# Nanobody mutations at a helical face of an HPt domain

An asparagine, a polar residue next to a leucine on one helix, touches two loops of the starting nanobody in the site examined here. It belongs to the target, an HPt domain-containing protein from Desulfovibrionaceae.

Target sequence: MLRDISRRYFADEFELNEPDVEELIQEALTTLAKGIEKLEQCFDQGHEAAELKEIAHALKGNLLNMGLPDQAQKALDVEDELEQDRELARSHFLALKRELENF

Starting nanobody (VHH) sequence: QVQLVESGGGLVQAGGSLRLSCAASGFLLDYGITAWYRQAPGKEREWVAAIAKFAGFIRYADSVKGRFTISRDNAKNTVYLQMNSLKPEDTAVYYCNVRRLTLSGEIEEYWGQGTQVTVSA

This is the structural model for those sequences.
């Protein structure tokens, strides 16, 4: 479902027939997976909120680039929550991670 | 508040080179797709090249492949178009374009004012 949304976004909004839309999706997924892994590691290692926010901000941008504004909003929520409630931010991040694993 | 400013155009002889710059202010070029378009007098605007950060995505129109190279400098918030082996048919106003999705699901699109490239025989 998310994959179909992203595929349609790339196909509809950009006049870019080459390279293959599927190749573009695979590159975007690789970048997204690295960002998710890094944020999880930094949460687990107790990194400072400022660093966690930078990674969450990058995830938001990556998700927007993939045509996934609902998921990008969830990444922004994580970014904003880090200043207020780190454990809530982590919980919402893990929920977002699970949602994206079903891509 | 968002501005795109192109620079680097000019007059050059056929076979020469120019490098165009597109500097962004009021937002970061860290997401979205940046593209170059060109428009010759009396013709429709045509797509030339595009770059997207998230995927390492770079694509060129067939008419410029092998001659033009698009690149990005994140520290300067600037996208470049290196134009080599220029031909008179490359003469046009070159425009920088950025498209990006907002959190509300809308597409934002921004254009620069353009920079003139003139290639003499």
């Amino acid at each position: 479902m998310l994959r179909d949304i992203s595929r349609r976004y790339f196909a509809d909004e950009f006049e870019l027939n080459e390279p293959d839309v599927e190749e573009l999706i695979q590159e975007a997924l690789t970048t997204l997976a690295k960002g998710i892994e890094k944020l999880e590691q930094c949460f687990d290692q107790g990194h400072e909120a400022a660093e966690l926010k930078e990674i969450a901000h990058a995830l938001k941008g990556n998700l927007l680039n993939m045509g996934l504004p609902d998921q990008a909003q969830k990444a922004l929520d994580v970014e904003d929550e880090l200043e207020q409630d780190r454990e809530l931010a982590r919980s919402h991040f893990l929920a977002l991670k699970r949602e994206l694993e079903n891509f | 508040q968002v501005q795109l400013v192109e620079s680097g155009g000019g007059l050059v002889q056929a076979g020469g080179s120019l490098r165009l710059s597109c500097a962004a202010s009021g937002f970061l070029l860290d997401y979205g797709i940046t593209a170059w378009y060109r428009q010759a007098p009396g013709k429709e605007r045509e797509w030339v090249a595009a770059i997207a950060k998230f995927a390492g995505f770079i694509r060129y129109a067939d008419s410029v492949k092998g001659r033009f190279t698009i690149s990005r400098d994140n520290a300067k918030n600037t996208v470049y178009l290196q134009m080599n082996s220029l031909k008179p048919e490359d003469t046009a106003v070159y425009y920088c374009n950025v498209r990006r999705l907002t959190l509300s699901g809308e597409i934002e699109e921004y254009w620069g004012q353009g920079t003139q490239v003139t290639v003499s025989a």

All structures and effects on binding are computed predictions, not measurements. Numbering is sequential along each chain and follows no antibody scheme.

The asparagine, target Asn65, hydrogen-bonds to the backbone of Gly32 in the binder's CDR1 and touches Phe54 in CDR2. CDR2 also covers target Leu24, Glu27 and Ala28, while CDR3 lies across target Tyr9, Leu64, Pro69 and Ala72. Each mutant is made from the running best, initially the starting design, and compared with it.

## CDR3 and CDR1 near target Tyr9 and Phe14

Predicted binding by the mutant with alanine in place of Leu101 and methionine in place of Ile107 trails that of the running best. In CDR3, Leu101 rests against target Tyr9, Leu64, Gly67 and Pro69, whereas alanine only grazes the first two. Methionine keeps the isoleucine's contacts with target Tyr9 and Glu13. Lost nonpolar packing at position 101 is a plausible cause, although the mutations are not separated.

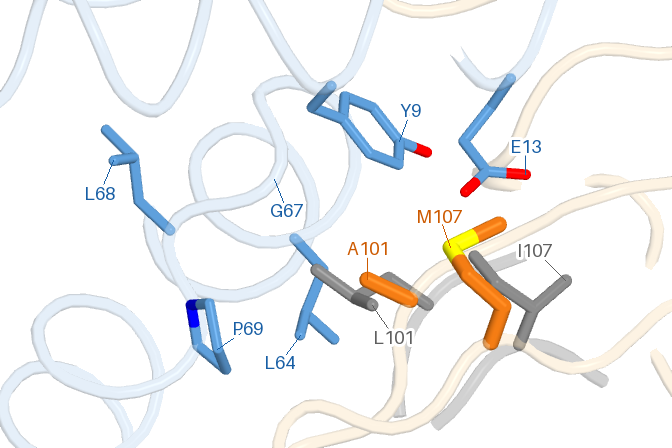
Alanine in place of Leu101 and methionine in place of Ile107 near target Tyr9, Glu13 and Leu64, with old side chains gray, new ones orange and target residues blue. Throughout, dashed lines are the polar contacts of just the one model drawn; the discussion ignores those that don't recur across predictions.

With threonine in place of both Gly32 and Ile33 in CDR1, computed binding worsens. The glycine's backbone bonds to target Asn65, and the isoleucine lies against target Phe14. The mutant cannot be placed reliably on the target, so the fate of these contacts is unknown.

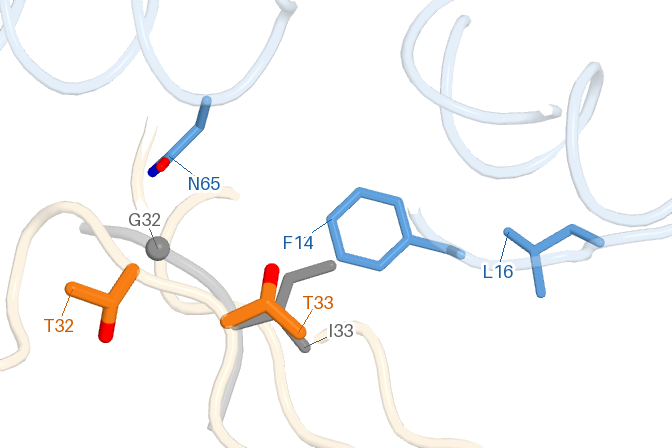
Threonine in place of Gly32 and Ile33, beside target Phe14, Leu16 and Asn65.

## CDR2 and the neighboring loops

If proline were put in place of Asp30 and threonine in place of Arg59, binding would be expected to suffer severely. Asp30 in CDR1 only brushes target His57 and Asn65, and Arg59 in CDR2 has no consistent partner. These sparse contacts do not explain the loss, and the mutant's position on the target is uncertain.

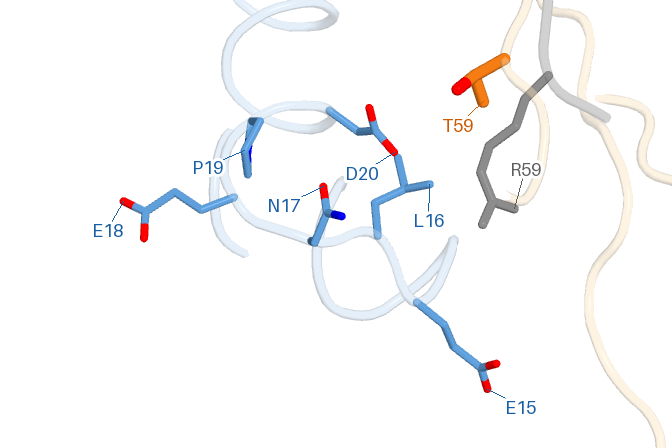
Threonine in place of Arg59, near the target segment from Glu15 to Asp20.

Arginine in place of Phe54 yields a binder predicted to grip the target less firmly than the running best. The phenylalanine contacts target Phe10, Leu24, Ala28 and Asn65, and its backbone bonds to Thr31. Arginine rests only on target Gly61, and binder Tyr31 and Ala55 lose contacts too. A charged side chain probably suits this largely nonpolar patch poorly.

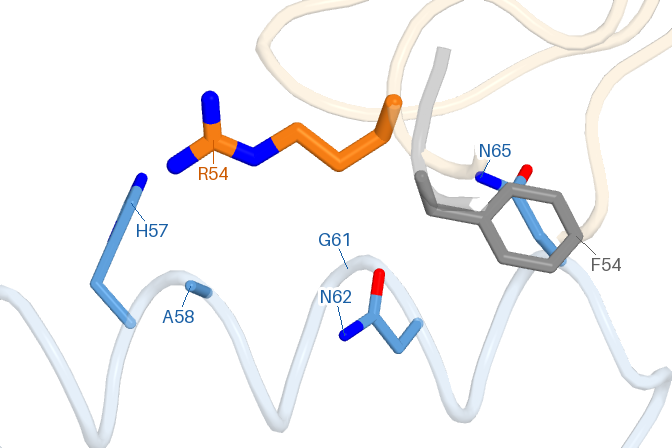
Arginine in place of Phe54 near target Gly61, Asn62 and Asn65, with the old binder laid onto the new pose.

Modelled binding with phenylalanine in place of Arg59 and aspartate in place of Leu101 falls far behind that of the running best. No dependable pose emerges. Arg59 has no steady contact to lose, whereas aspartate would bring a charge to the nonpolar target surface around Leu64 and Pro69. Burying that charge may be costly, but either mutation could contribute.

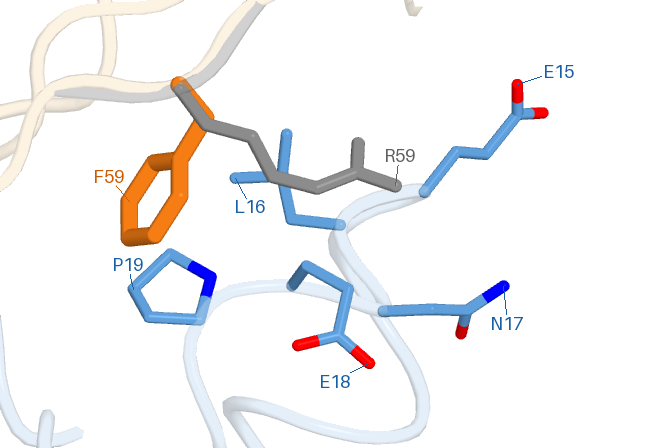
Phenylalanine in place of Arg59 near target Glu15 to Pro19, with the mutant laid onto the earlier design's pose.

With isoleucine in place of Lys53 and valine in place of Ala55, predicted binding improves. Neither residue at position 53 contacts the target steadily, while position 55 shifts from target Glu27 to Ala28. Binder Phe54 gives up its packing with target Phe10 and its bond to Thr31. A more hydrophobic CDR2 may suit this helix, though neither mutation can be credited alone. Both are carried forward.

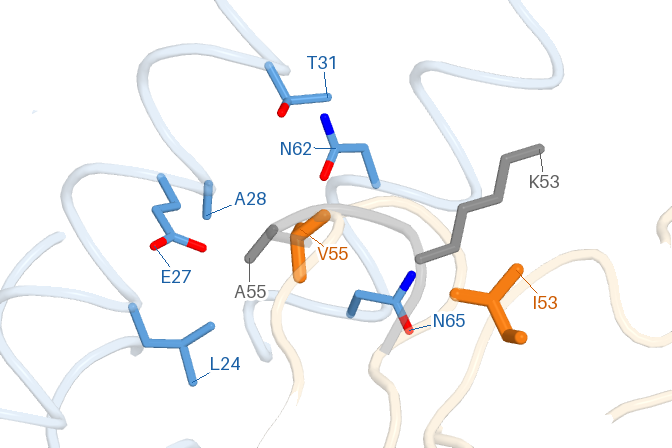
Isoleucine in place of Lys53 and valine in place of Ala55, with target Glu27, Ala28, Thr31 and Asn65.

If isoleucine were put in place of Ala52, binding would be expected to improve. Alanine reaches only target Phe14, whereas isoleucine also reaches Leu24 and Asn65. The larger branched side chain appears to fill spare room between these three residues without introducing a polar group. This mutant becomes the running best.

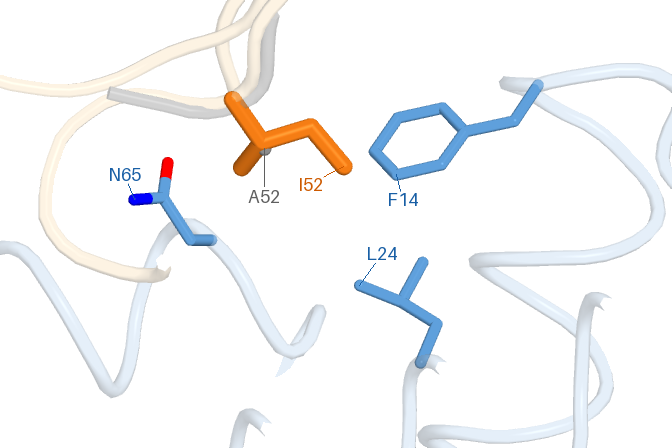
Isoleucine in place of Ala52, among target Phe14, Leu24 and Asn65.

## Around target Leu64 and Asp20

Histidine in place of Tyr31, together with tyrosine in place of Phe54, yields a binder modelled to grip about as firmly as the running best. Histidine preserves the packing on target Gly61 and Leu64, suggesting that either ring can serve. Position 54 stays marginal, skimming target Thr31 and Asn65 before and Thr31 and Asn62 after. Neither mutation is kept.

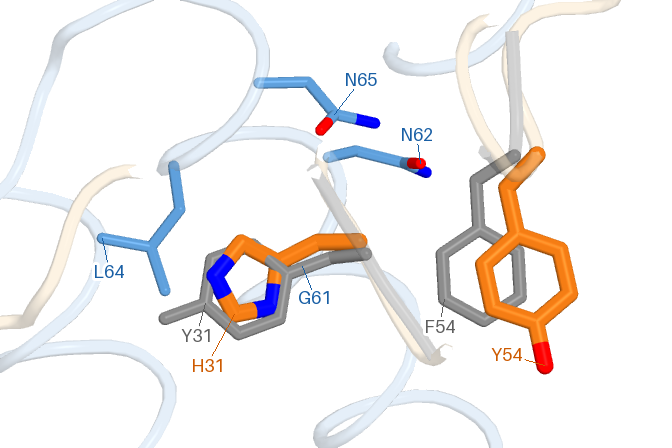
Histidine in place of Tyr31 and tyrosine in place of Phe54, with target Gly61, Asn62, Leu64 and Asn65.

Predicted binding with isoleucine in place of Leu103 resembles that of the running best. Both isomers cover target Leu64, Ala72 and Gln73 from CDR3. Isoleucine adds target Lys60, while a backbone hydrogen bond that binder Ile53 makes to target Asn65 in the running best disappears. Similar size and chemistry probably explain the tolerance, and leucine stays.

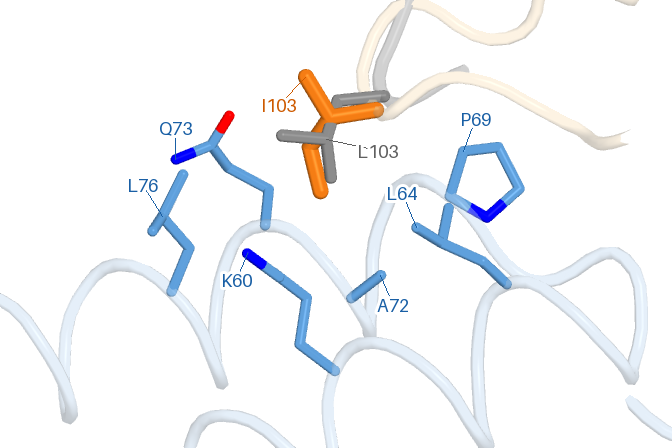
Isoleucine in place of Leu103, with target Lys60, Leu64, Ala72 and Gln73.

With proline in place of Gly32 and leucine in place of Phe57, computed binding worsens. Proline, which restricts the backbone and lacks an amide hydrogen, touches target Asn65 without glycine's hydrogen bond. Phe57 spans target Leu16, Glu23 and Leu24, but leucine retains only Leu24. Binder Tyr31 and Ile53 also lose contacts, which new packing by Phe54 and Val55 apparently does not offset.

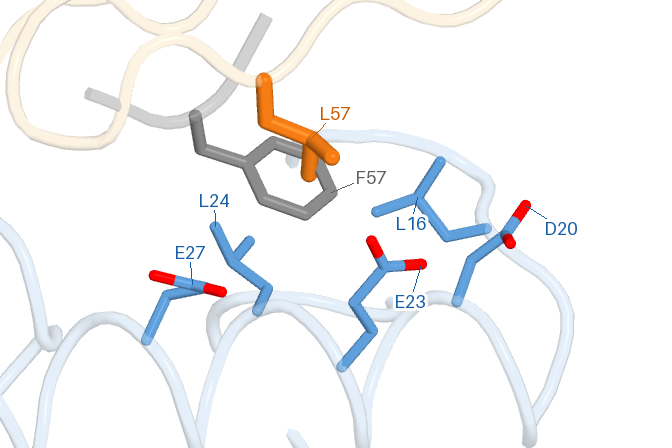
Leucine in place of Phe57, facing target Leu16, Glu23 and Leu24.

If lysine were put in place of Arg59, predicted binding would be essentially untouched. In the running best, the arginine now forms salt bridges with target Asp20 and Glu23. Lysine pairs with Asp20 alone and also lies against it, so a positive charge near this acidic patch may be enough. Arginine is retained.

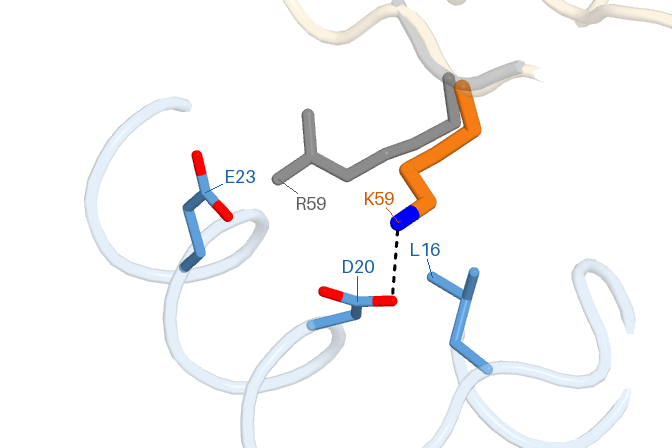
Lysine in place of Arg59, near target Leu16, Asp20 and Glu23.

Phenylalanine in place of both Leu101 and Leu103 yields a binder predicted to grip far less firmly than the running best. The ring at 101 keeps target Tyr9, Gly67 and Pro69 but loses Leu64. The ring at 103 adds target Lys60 and Leu76 to the leucine's partners. Despite that wider reach, two rigid rings may fit this surface less well than two leucines.

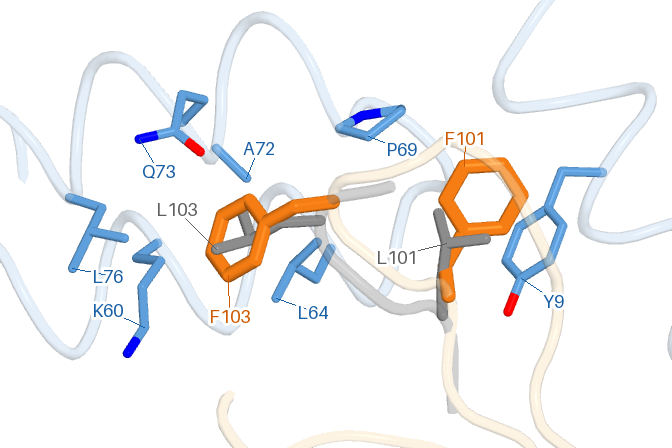
Phenylalanine in place of Leu101 and Leu103, with target Tyr9, Lys60, Leu64, Pro69 and Leu76.

## The loops around target Asn65

Modelled binding with glutamine in place of Gly32 and isoleucine in place of Leu101 trails that of the running best. Isoleucine keeps all the leucine's partners, but glutamine trades the backbone bond to target Asn65 for a glancing contact. Binder Ile53 also loses its bond to that asparagine, and binder Tyr31 leaves target Leu64. Despite some new packing elsewhere, the pattern suggests a disturbance at position 32, without isolating it.

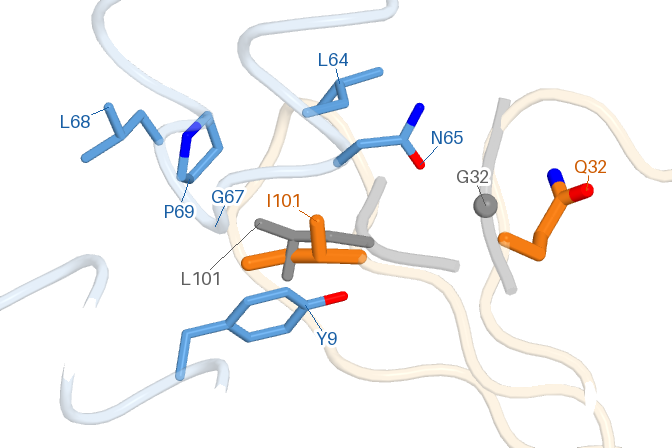
Glutamine in place of Gly32 and isoleucine in place of Leu101, with target Tyr9, Leu64, Asn65 and Pro69.

With leucine in place of Ile33 and glycine in place of Phe54, predicted binding improves greatly. Leucine lies against target Phe14, as isoleucine does. Phe54 only skims target Thr31 and Asn65, and glycine is similarly loose against these and Asn62. Binder Ile107 gains contact with target Tyr9. These small differences do not explain so large a gain. Removing an underused ring may let CDR2 settle, or leucine may fit better. Both mutations pass into the running best.

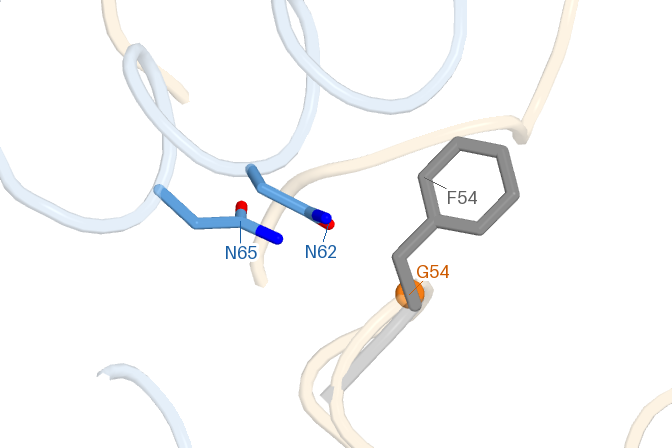
Glycine in place of Phe54, beside target Asn62 and Asn65.

If threonine were put in place of Gly54 and methionine in place of Leu103, binding would be expected to weaken. Threonine gains a hydrogen bond to target Asn62, and methionine extends the leucine's contacts to target Lys60 and Leu76. However, binder Leu101 loses target Leu64. Methionine may displace its neighbor, or CDR2 may benefit from glycine's flexibility, and this pair cannot distinguish the two.

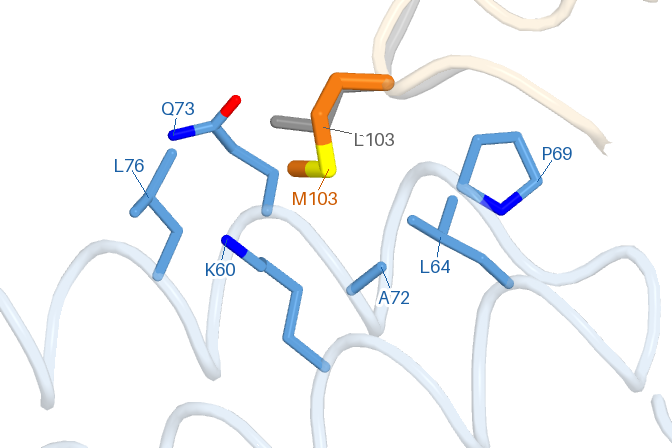
Methionine in place of Leu103, with target Lys60, Leu64, Ala72 and Leu76.

Serine in place of Gly32 yields a binder computed to grip far less firmly than the running best. The backbone bond to target Asn65 survives, but the neighboring contacts change. Binder Asp30 loses a hydrogen bond to target His57, and binder Tyr31 leaves target Leu64 and Asn65 while gaining Ala58. This single mutation suggests that even a small side chain here shifts CDR1 unfavorably.

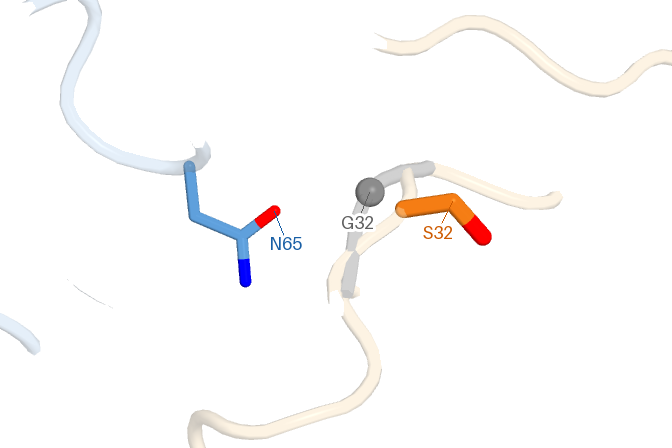
Serine in place of Gly32, next to target Asn65.

## CDR3 near target Glu13, with CDR2 and CDR1

Predicted binding with arginine in place of Phe57 and isoleucine in place of Arg99 falls short of that of the running best. The phenylalanine covers target Leu16, Asp20, Glu23 and Leu24, whereas arginine keeps only Leu24 and forms a salt bridge with Glu27. In CDR3, Arg99 lightly touches target Glu13, Phe14 and Glu15, and isoleucine finds no stable partner. The new salt bridge seemingly does not repay the combined losses.

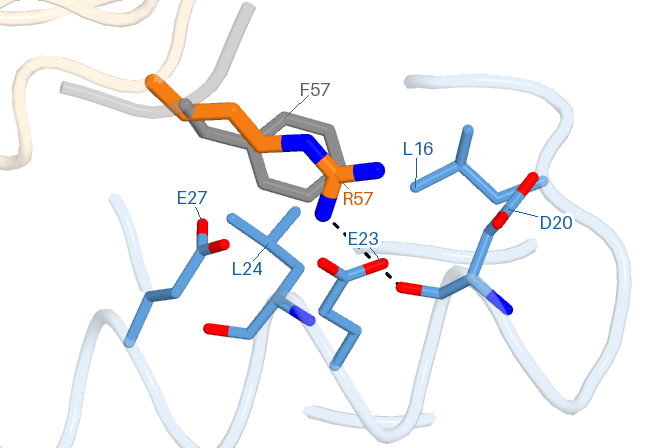
Arginine in place of Phe57, with target Leu16, Asp20, Glu23, Leu24 and Glu27.

With serine in place of Gly32 and histidine in place of Arg99, modelled binding worsens sharply. Histidine engages more closely than arginine, lying against target Glu13 and Phe14 and bonding to the Glu13 backbone. Yet binder Asp30 and Tyr31 lose the same contacts as with serine alone, so the histidine appears unable to compensate for the disturbed CDR1.

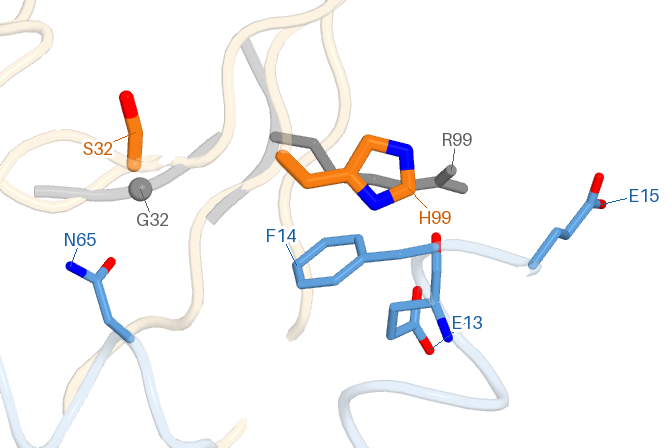
Serine in place of Gly32 and histidine in place of Arg99, with target Glu13, Phe14, Glu15 and Asn65.

If leucine were put in place of Gly32 and tyrosine in place of Arg99, predicted binding would be severely compromised. Tyrosine settles against target Phe14, while leucine touches target Asn65 without the backbone hydrogen bond. Binder Asp30 again loses target His57, and binder Tyr31 loses target Leu64 and Asn65, consistent with poor tolerance of a side chain at position 32.

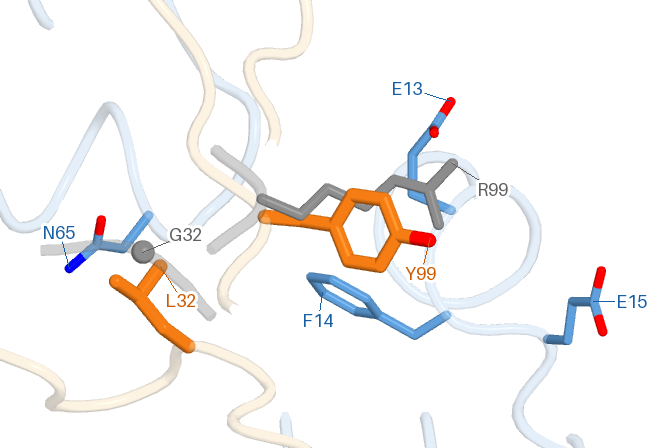
Leucine in place of Gly32 and tyrosine in place of Arg99, with target Glu13, Phe14, Glu15 and Asn65.

## The whole interface

The overall best design carries leucine in place of Ile33, isoleucine in place of both Ala52 and Lys53, glycine in place of Phe54 and valine in place of Ala55. Its predicted binding is far better than that of the starting design, and its interface is modelled with confidence.

Final sequence: QVQLVESGGGLVQAGGSLRLSCAASGFLLDYGLTAWYRQAPGKEREWVAAIIIGVGFIRYADSVKGRFTISRDNAKNTVYLQMNSLKPEDTAVYYCNVRRLTLSGEIEEYWGQGTQVTVSA

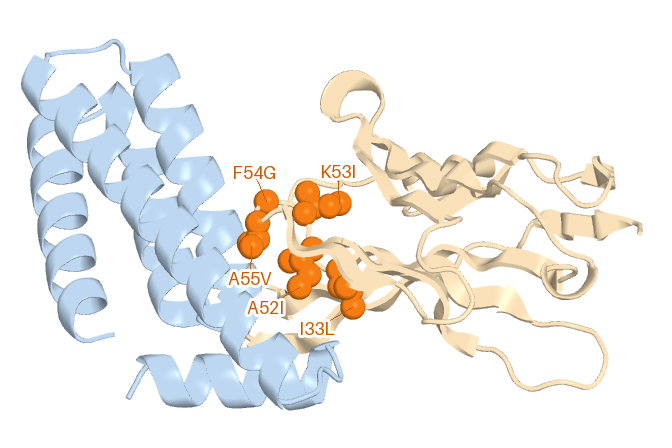
The final complex, with the target pale blue, the binder pale orange and side chains that differ from the start as orange spheres.

The predictions favor a binder that meets target Asn65 with backbone hydrogen bonds from positions 32 and 53 and surrounds it with nonpolar packing. Glycine is favored at binder position 32, since every mutant replacing it fares worse, although only serine is tested alone. Nearby, a ring at position 31 covers target Gly61 and Leu64, and binder Asp30 bonds to target His57.

In CDR2, the predictions favor isoleucine at 52 to span target Phe14, Leu24 and Asn65, the only gain traced to a single mutation. Binder Ile53 with Val55, and Leu33 with Gly54, are favored as pairs. Phenylalanine at 57 covers target Leu16 and Leu24, and either arginine or lysine at 59 complements target Asp20. In CDR3, medium-sized aliphatic side chains suit the surface around target Leu64, with leucine at 101 and leucine or isoleucine at 103.

The predictions disfavor a side chain at 32 and arginine at 54. On the weaker evidence of paired mutations, they also disfavor a small or charged residue at 101, phenylalanines at both 101 and 103, and loss of the ring at 57. Added contacts often bring no predicted benefit when they come at the expense of the packing on target Leu64.